# Sequence changes in a nanobody designed against HlyU

The target was the transcriptional activator HlyU from Spiribacter.

Target sequence: MIIRFLRSMMGRNGGGNPPAVVAETTYQGYTITATPSEDPGGWRVRGQISTTADGSAQSTTFVRADVYGSQEVAAEMTLAKARRLIDEQGSGLFQSPH

Starting nanobody, numbered sequentially along the chain: DVQLVESGGGLVQPGGSLRLSCAYSGSGLRVYYLDWYRQAPGKERELVAGINAVSSSYADSTNYADSVKGRFTISRDSAKNTVYLQMNSLKPEDTAVYYCNADARRGGIWYDYWGQGTQVTVSS

Structure prediction before any mutation:
């Protein structure tokens, strides 16, 4: 239990050095994964929005200018910012840039 | 390399009007949504209005805070990479620094960018 919890909090990313998963939620059928990054001055808002709607997996990363002194606060703000991005763009989140 | 520049702030009497502009630029930058926020002294920054910056968006392309609905209008000129906030029927409660914030994609990642702010003062 204790070992599984710590590894779950650090993420289930089977290799490399991806950022740790600190929080995860669902919103309007999207999964939001908070992976704040440690930057000078604190923890930067960073996360992923993903979906399996329409039977195909799609994912995108977002990074914000916001930096907080606490990893947990940065994760909470990551979830909030993701909900706004979903509200603004919907399925357009996954469109190819060009 | 990325810039958002607000302009058009100033001092105005209650009931007056101002038009704010936010010009955005940057190599490889594609702006998808632009918000106006405001922050009054001693208060938290709050969302005022937002507009989809890409014409392929759905029908509901603008958003307004309840406190400004019917008085403020957000619009854009994509040829000039500029978003406007027309503020009519201004009240003392609208006094704040107004910031633009852009949701953009660069290299397949969603970023946001902030302007420096422009002061709006509504006072008799």
């Amino acid at each position: 239990m204790i070992i599984r919890f710590l590894r779950s909090m650090m993420g289930r990313n089977g290799g490399g050095n991806p950022p740790a998963v600190v929080a995860e939620t669902t919103y309007q059928g999207y999964t939001i994964t908070a992976t704040p990054s440690e930057d000078p001055g604190g923890w930067r808002v960073r996360g992923q929005i993903s979906t399996t709607a329409d039977g195909s997996a799609q994912s995108t990363t977002f990074v914000r200018a916001d930096v907080y002194g606490s990893q947990e606060v940065a994760a909470e703000m990551t979830l909030a910012k993701a909900r706004r991005l979903i509200d603004e763009q919907g399925s357009g989140l996954f469109q190819s840039p060009h | 390399d990325v810039q958002l520049v607000e302009s058009g702030g100033g001092l105005v009497q209650p009931g007056g009007s101002l038009r704010l502009s936010c010009a955005y630029s940057g190599s490889g930058l594609r702006v998808y949504y632009l918000d106006w926020y405001r922050q009054a002294p001693g208060k938290e920054r709050e969302l005022v209005a937002g507009i989809n910056a890409v014409s392929s968006s759905y029908a509901d392309s603008t958003n307004y805070a309840d406190s400004v609905k019917g008085r403020f209008t957000i619009s854009r000129d994509s040829a000039k990479n500029t978003v406007y906030l027309q503020m009519n029927s201004l009240k003392p409660e609208d006094t704040a620094v107004y910031y633009c914030n852009a949701d953009a994609r660069r290299g397949g990642i969603w970023y946001d960018y902030w302007g420096q702010g422009t002061q709006v003062t509504v006072s008799s």

All structures and outcomes here came from computer prediction rather than measurement.

Candidate 1. S56T made the nanobody a better predicted binder and became the baseline. Neither serine nor threonine at this CDR2 position touched the target consistently, so the contacts did not explain the gain.

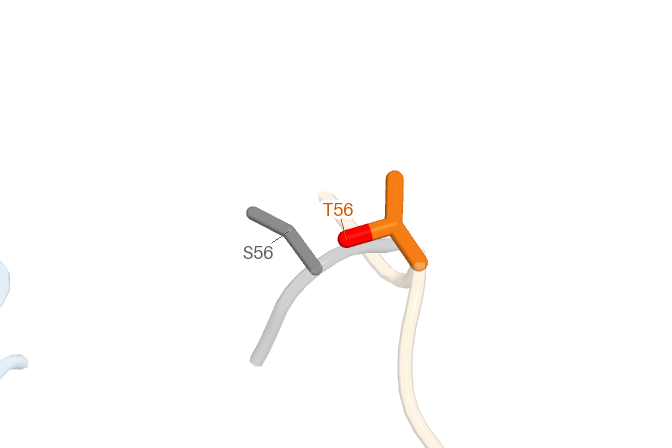
S56T, with no target residue close enough to draw; close-ups show old side chains in gray, new ones in orange and target residues in blue. Throughout, dashed lines are the polar contacts of just the one model drawn; the text counts only contacts that most of the models share.

Candidate 2. With Y32W+G50R, the modelled interaction became much weaker, and the baseline stood. Tyr32 in CDR1 had rested against the target's Gln89 and Pro97, while Gly50 in CDR2 had made no lasting contact. Both replacements added bulk, but no reliable complex emerged to show whether either caused crowding.

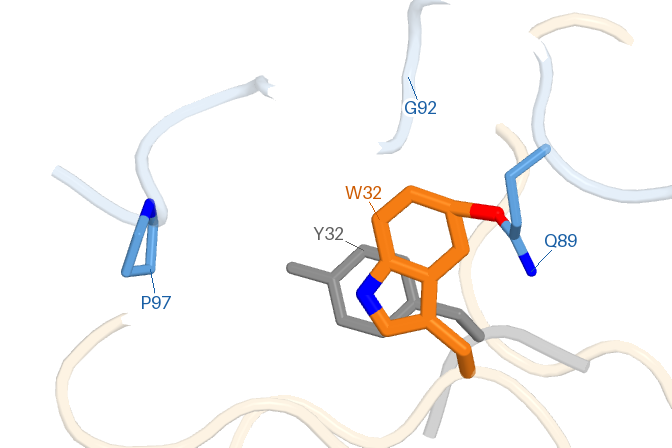
Y32W with target Gln89, Gly92 and Pro97.

Candidate 3. Y33R+D103Q+R105H gave a far poorer predicted binder, with no dependable placement on the target, and was dropped. Tyr33 in CDR1 had lain against target Glu88. In CDR3, Asp103 had formed a salt bridge with target Arg64, and Arg105 had hydrogen-bonded to the target backbone at Leu93 and Gln95. The replacements could not be judged separately.

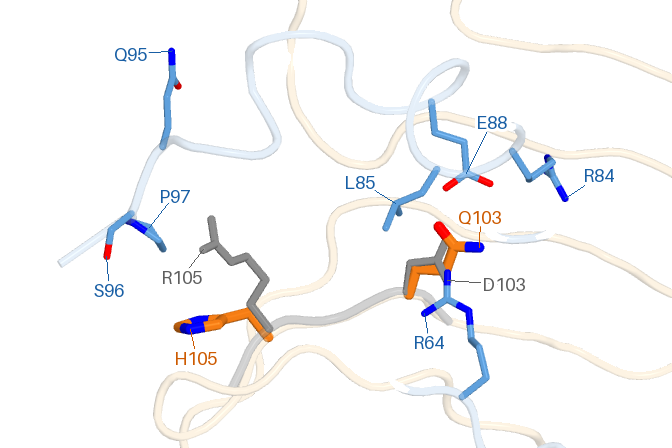
R105H+D103Q laid onto the baseline pose, with target Arg64, Glu88 and Gln95.

Candidate 4. I109A weakened the modelled interaction and was not kept. Ile109 in CDR3 had packed against Thr61 on a target strand. Alanine's lone methyl group probably covered too little of that surface, though the new binding position was uncertain.

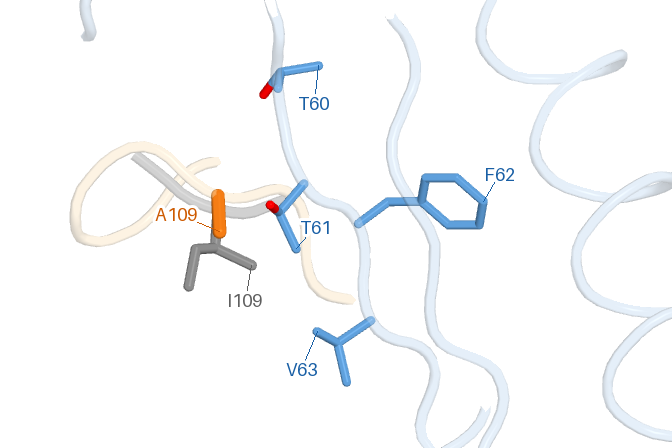
I109A with target Thr60 through Val63.

Candidate 5. Y33R alone produced a better predicted binder and became the baseline. Arginine preserved tyrosine's packing against Glu88 on a target helix and added a salt bridge to it. A positive charge plausibly suited this spot, since the nanobody's Asp35 and Asp103 also lay near that glutamate. The gain came despite Arg105 losing its bond to target Leu93, and suggested that candidate 3 had suffered from its CDR3 replacements.

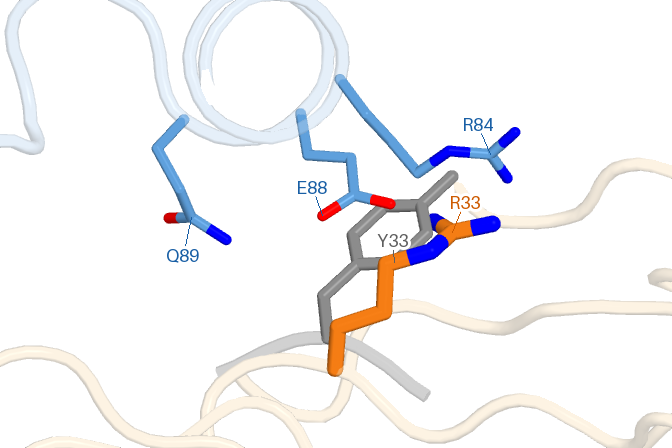
Y33R with target Arg84, Glu88 and Gln89.

Candidate 6. V54I+D103L+W110Y sharply weakened the modelled interaction, leaving no credible complex, and was set aside. Val54 in CDR2 had no stable contact, but leucine could not reproduce Asp103's salt bridge to target Arg64. Trp110 in CDR3 had nestled among the target's Thr60, Phe62, Leu85, Gln89 and Leu93, hydrogen-bonding to the Leu93 backbone and pairing its own backbone with Thr61 and Val63. Tyrosine may have filled that space poorly, although its effect was not isolated.

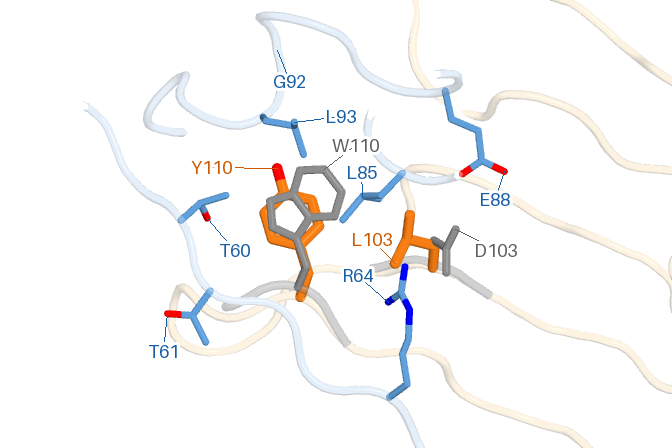
W110Y+D103L laid onto the baseline pose, with target Thr60, Arg64, Leu85 and Leu93.

Candidate 7. S57N left the modelled interaction essentially unchanged, and the baseline stayed. This exchange of small polar residues in CDR2 involved no persistent target contact before or after.

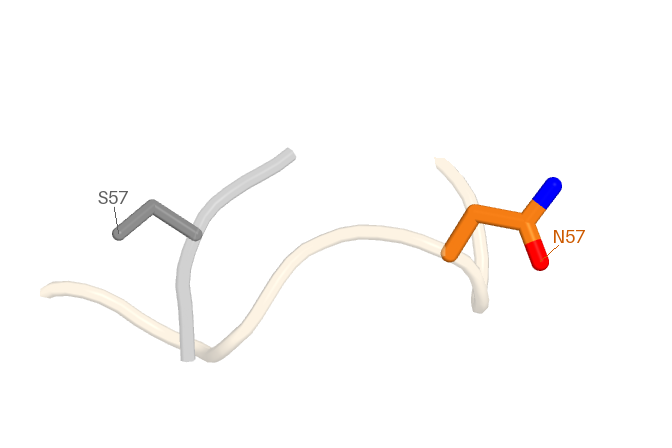
S57N, with the old binder laid onto the new pose and no target residue close enough to draw.

Candidate 8. Y111D was a much poorer predicted binder and was discarded. Tyr111 in CDR3 had covered target Val63, with its backbone hydrogen-bonded to Arg64. Trading an aromatic ring for a short, charged side chain probably removed useful hydrophobic packing, but the complex was too uncertain to confirm this.

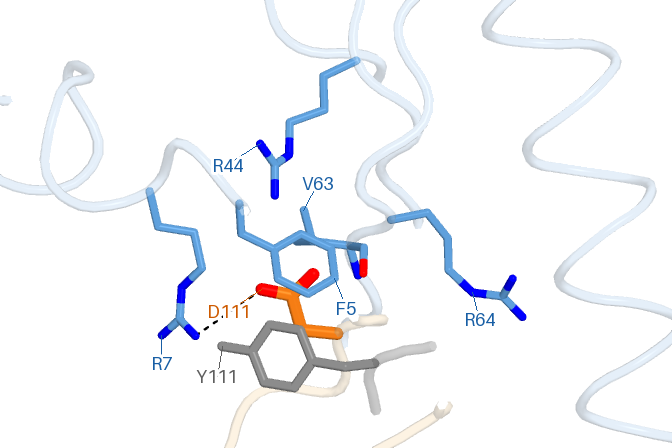
Y111D with target Phe5, Arg7, Arg44, Val63 and Arg64.

Candidate 9. L29Y+S57N+Y58R strengthened the modelled interaction, and all three were carried forward. None of these CDR1 and CDR2 positions touched the target consistently, before or after. Elsewhere, Arg105 regained its bond to the target's Leu93 backbone, and the backbone of Gly108 gained one to target Thr60. The benefit may have been indirect, and no single replacement could be credited.

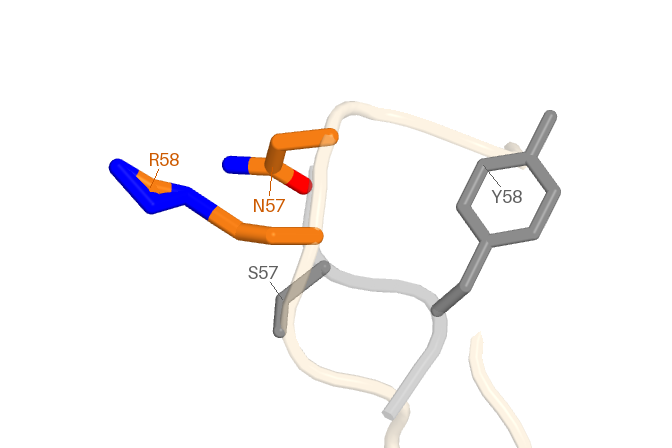
Y58R+S57N, with the old binder laid onto the new pose and no target residue close enough to draw.

Candidate 10. The modelled interaction was far weaker with Y32W+G108Q+D112N, so the baseline remained. Tyr32 had only grazed target Gln89 and Pro97. In CDR3, Gly108 had supplied the backbone bond to target Thr60, while Asp112 had leaned on target Arg64 and hydrogen-bonded to the Ala65 backbone. Without a trustworthy complex, the cause stayed unresolved.

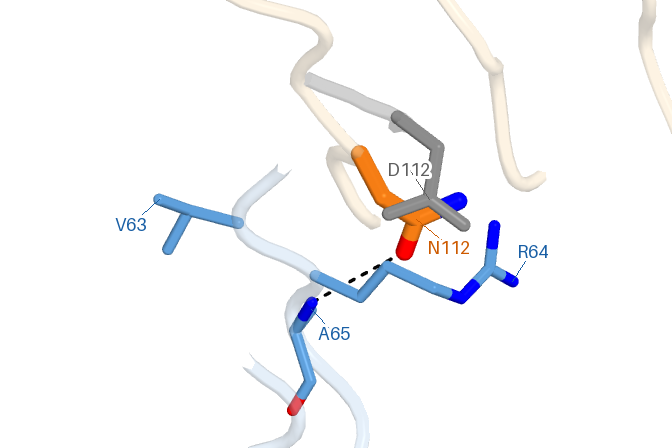
D112N with target Val63, Arg64 and Ala65.

Candidate 11. D35Y+D103H+D112E yielded a much poorer predicted binder that found no convincing position, and it was not retained. It removed the acids behind two salt bridges, from Asp35 in CDR1 to target Arg84 and from Asp103 to target Arg64. It also lengthened the acid beside the target's Arg64 and Ala65. Lost charge pairing was a plausible but unproven cause.

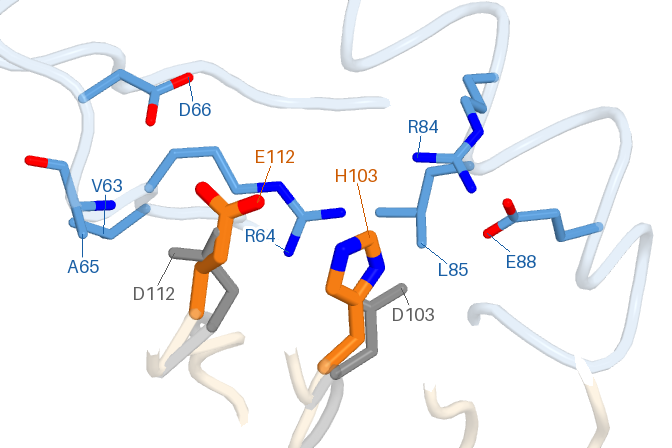
D112E+D103H laid onto the baseline pose, with target Arg64, Ala65, Asp66 and Glu88.

Candidate 12. R105W made a poorer predicted binder, and the baseline held. Arginine's hydrogen bonds to the target backbone at Leu93 and Gln95 gave way to tryptophan packing against Ser96 and Pro97 in a target loop. The nanobody's Arg30 and Tyr32 also settled against Pro97, but the added packing apparently did not compensate.

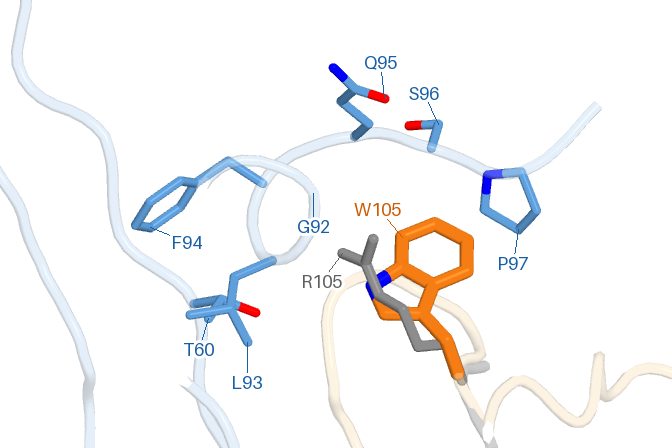
R105W with target Leu93, Gln95, Ser96 and Pro97.

Candidate 13. D103Y+Y111G left the modelled interaction far weaker and was dropped. It took away both the acid paired with target Arg64 and the ring covering target Val63. Either loss could have mattered, and no reliable structure was available to distinguish them.

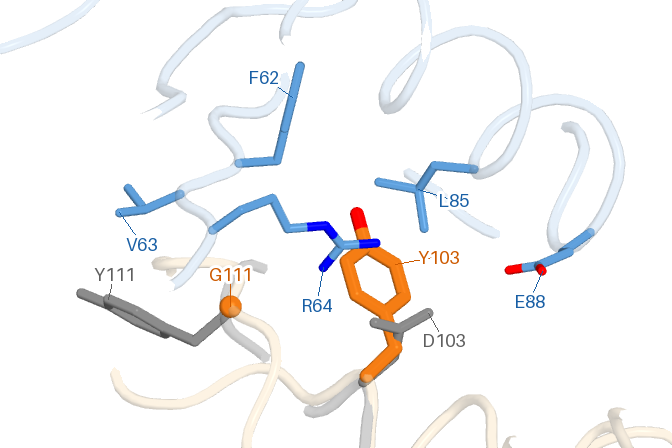
D103Y+Y111G laid onto the baseline pose, with target Val63, Arg64 and Glu88.

Candidate 14. A far poorer predicted binder resulted from D103E+R105Y+G108K, and none was kept. Glu103 preserved the salt bridge to target Arg64, and Lys108 kept the backbone bond to target Thr60 while adding one to Thr61. Asp112 also gained a bridge to Arg64. However, Tyr105 packed against target Pro97 in place of arginine's hydrogen bonds, and Tyr111 left target Val63. These losses may have outweighed the gains.

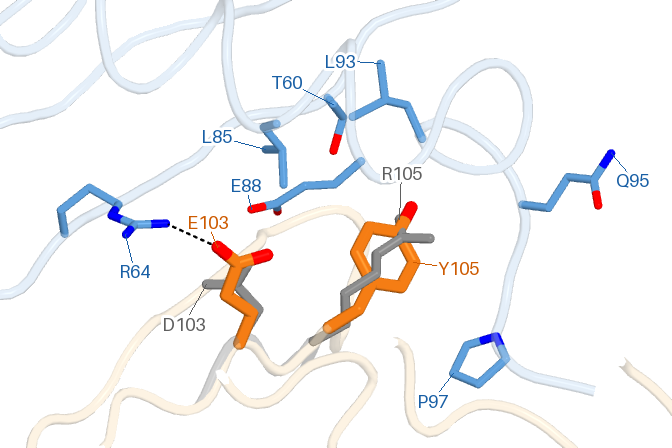
R105Y+D103E with target Arg64, Leu93, Gln95 and Pro97.

Candidate 15. D35L greatly weakened the modelled interaction and was set aside. Leucine merely brushed target Arg84 and Glu88. The salt bridge to Arg84 disappeared, as did the hydrogen bond from framework Tyr37 to the same arginine. This polar network seemed to matter more than relieving repulsion from Glu88, even with Asp112 newly bridging to target Arg64.

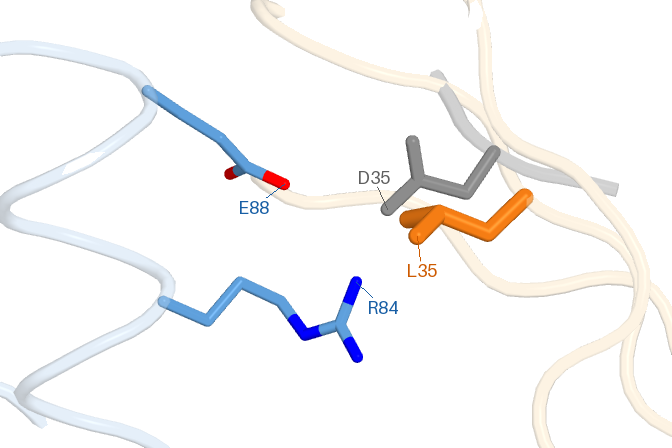
D35L with target Arg84 and Glu88.

Candidate 16. R105Y alone was a much poorer predicted binder, and the baseline stayed. Tyrosine hydrogen-bonded to the target's Gln95 backbone and packed against Pro97, but lost the Leu93 bond. New salt bridges from Asp103 to target Lys81 and Asp112 to target Arg64 did not rescue it. Arginine's charge and flexibility probably suited these backbone oxygens better than either aromatic residue, and R105Y could have been enough to explain candidate 14.

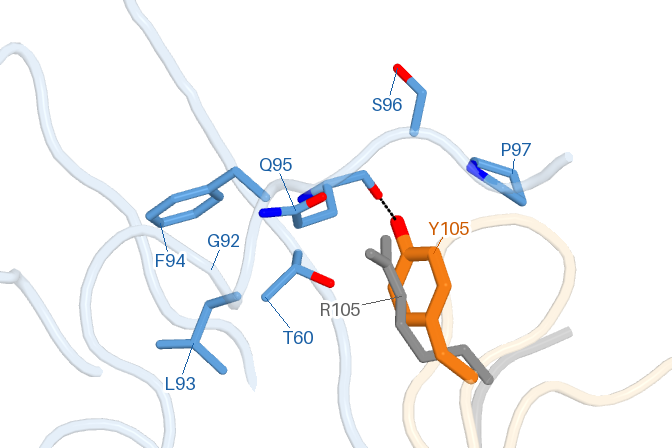
R105Y with target Leu93, Gln95 and Pro97.

Candidate 17. With R30N+A53V, the modelled interaction grew stronger, and the pair entered the baseline. In CDR1, Arg30 had skimmed target His98 and Asn30 skimmed Pro97, while position 53 in CDR2 made no lasting contact either way. However, Asn52 now hydrogen-bonded to the target's Gln89 and Glu88 backbone, and Arg58 packed against Glu88. This closer CDR2 engagement may have outweighed two lost contacts, Leu47 with target Arg84 and Arg105 with target Leu93. Neither replacement was tested alone.

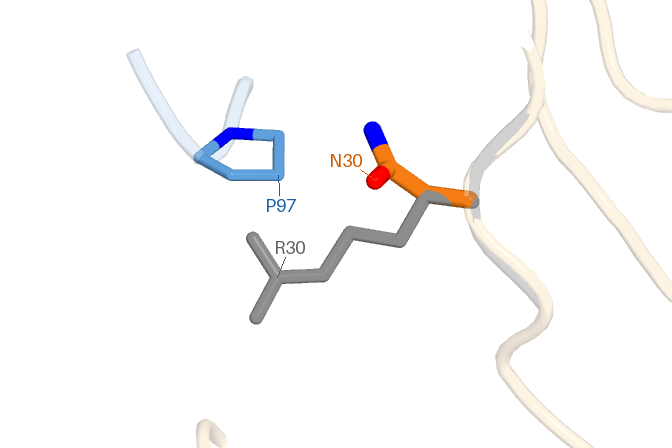
R30N with target Pro97, the old binder laid onto the new pose.

Candidate 18. D112N made the modelled interaction much weaker and was not adopted. In this baseline, Asp112 formed a salt bridge with target Arg64 and bonded to the Ala65 backbone. Asparagine lost both, although it still packed against and hydrogen-bonded to Arg64. A new backbone bond to target Val63 and a bond from Trp114 to target Asp66 did not compensate. The negative charge therefore appeared valuable despite lying near Asp66.

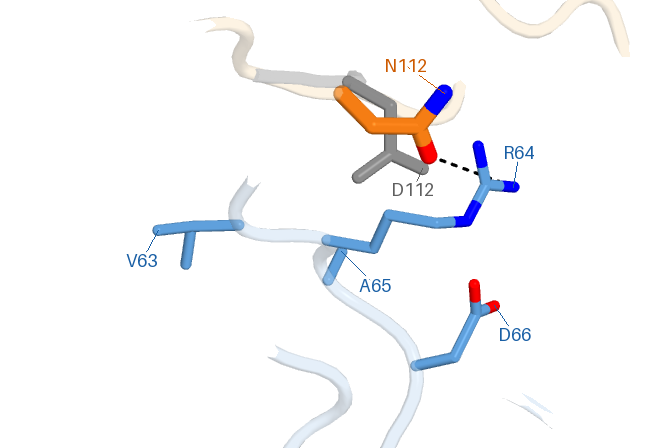
D112N with target Val63, Arg64, Ala65 and Asp66.

The best design was candidate 17, carrying L29Y+R30N+Y33R+A53V+S56T+S57N+Y58R. It was a far better predicted binder than the start, with a confidently modelled interface.

Final sequence: DVQLVESGGGLVQPGGSLRLSCAYSGSGYNVYRLDWYRQAPGKERELVAGINVVSTNRADSTNYADSVKGRFTISRDSAKNTVYLQMNSLKPEDTAVYYCNADARRGGIWYDYWGQGTQVTVSS

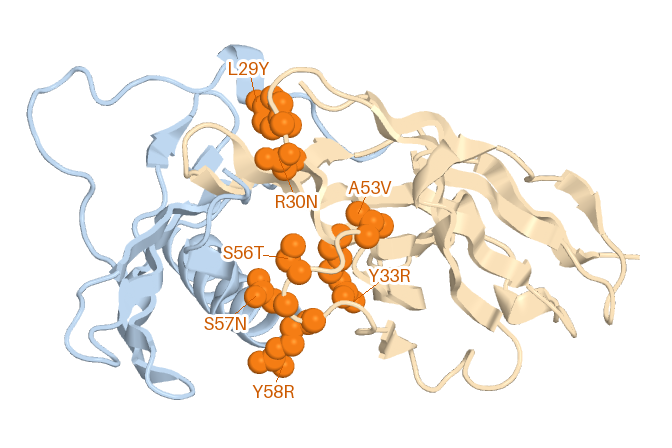
The final complex, with the target in pale blue, the binder in pale orange and changed side chains as orange spheres.

Overall, the predictions favored keeping CDR3 intact along the target strand from Thr60 to Val63. That meant a bulky hydrophobic residue at nanobody position 109 and aromatic rings at 110 and 111, although Trp110's importance rested mainly on its extensive contacts. They also favored complementary charges: Asp35, supported by Tyr37, facing target Arg84; Asp103 and Asp112 facing target Arg64; and Arg33 facing target Glu88. Arg105 suited the target backbone at Gln95, while Asn52 and Arg58 extended the interface around target Glu88 and Gln89.

All gains came from CDR1 and CDR2, often without direct contact by the replaced residue. The predictions argued against neutralizing the interface aspartates, shrinking the side chains at 109 or 111, and placing an aromatic ring at 105, even when new contacts appeared in exchange.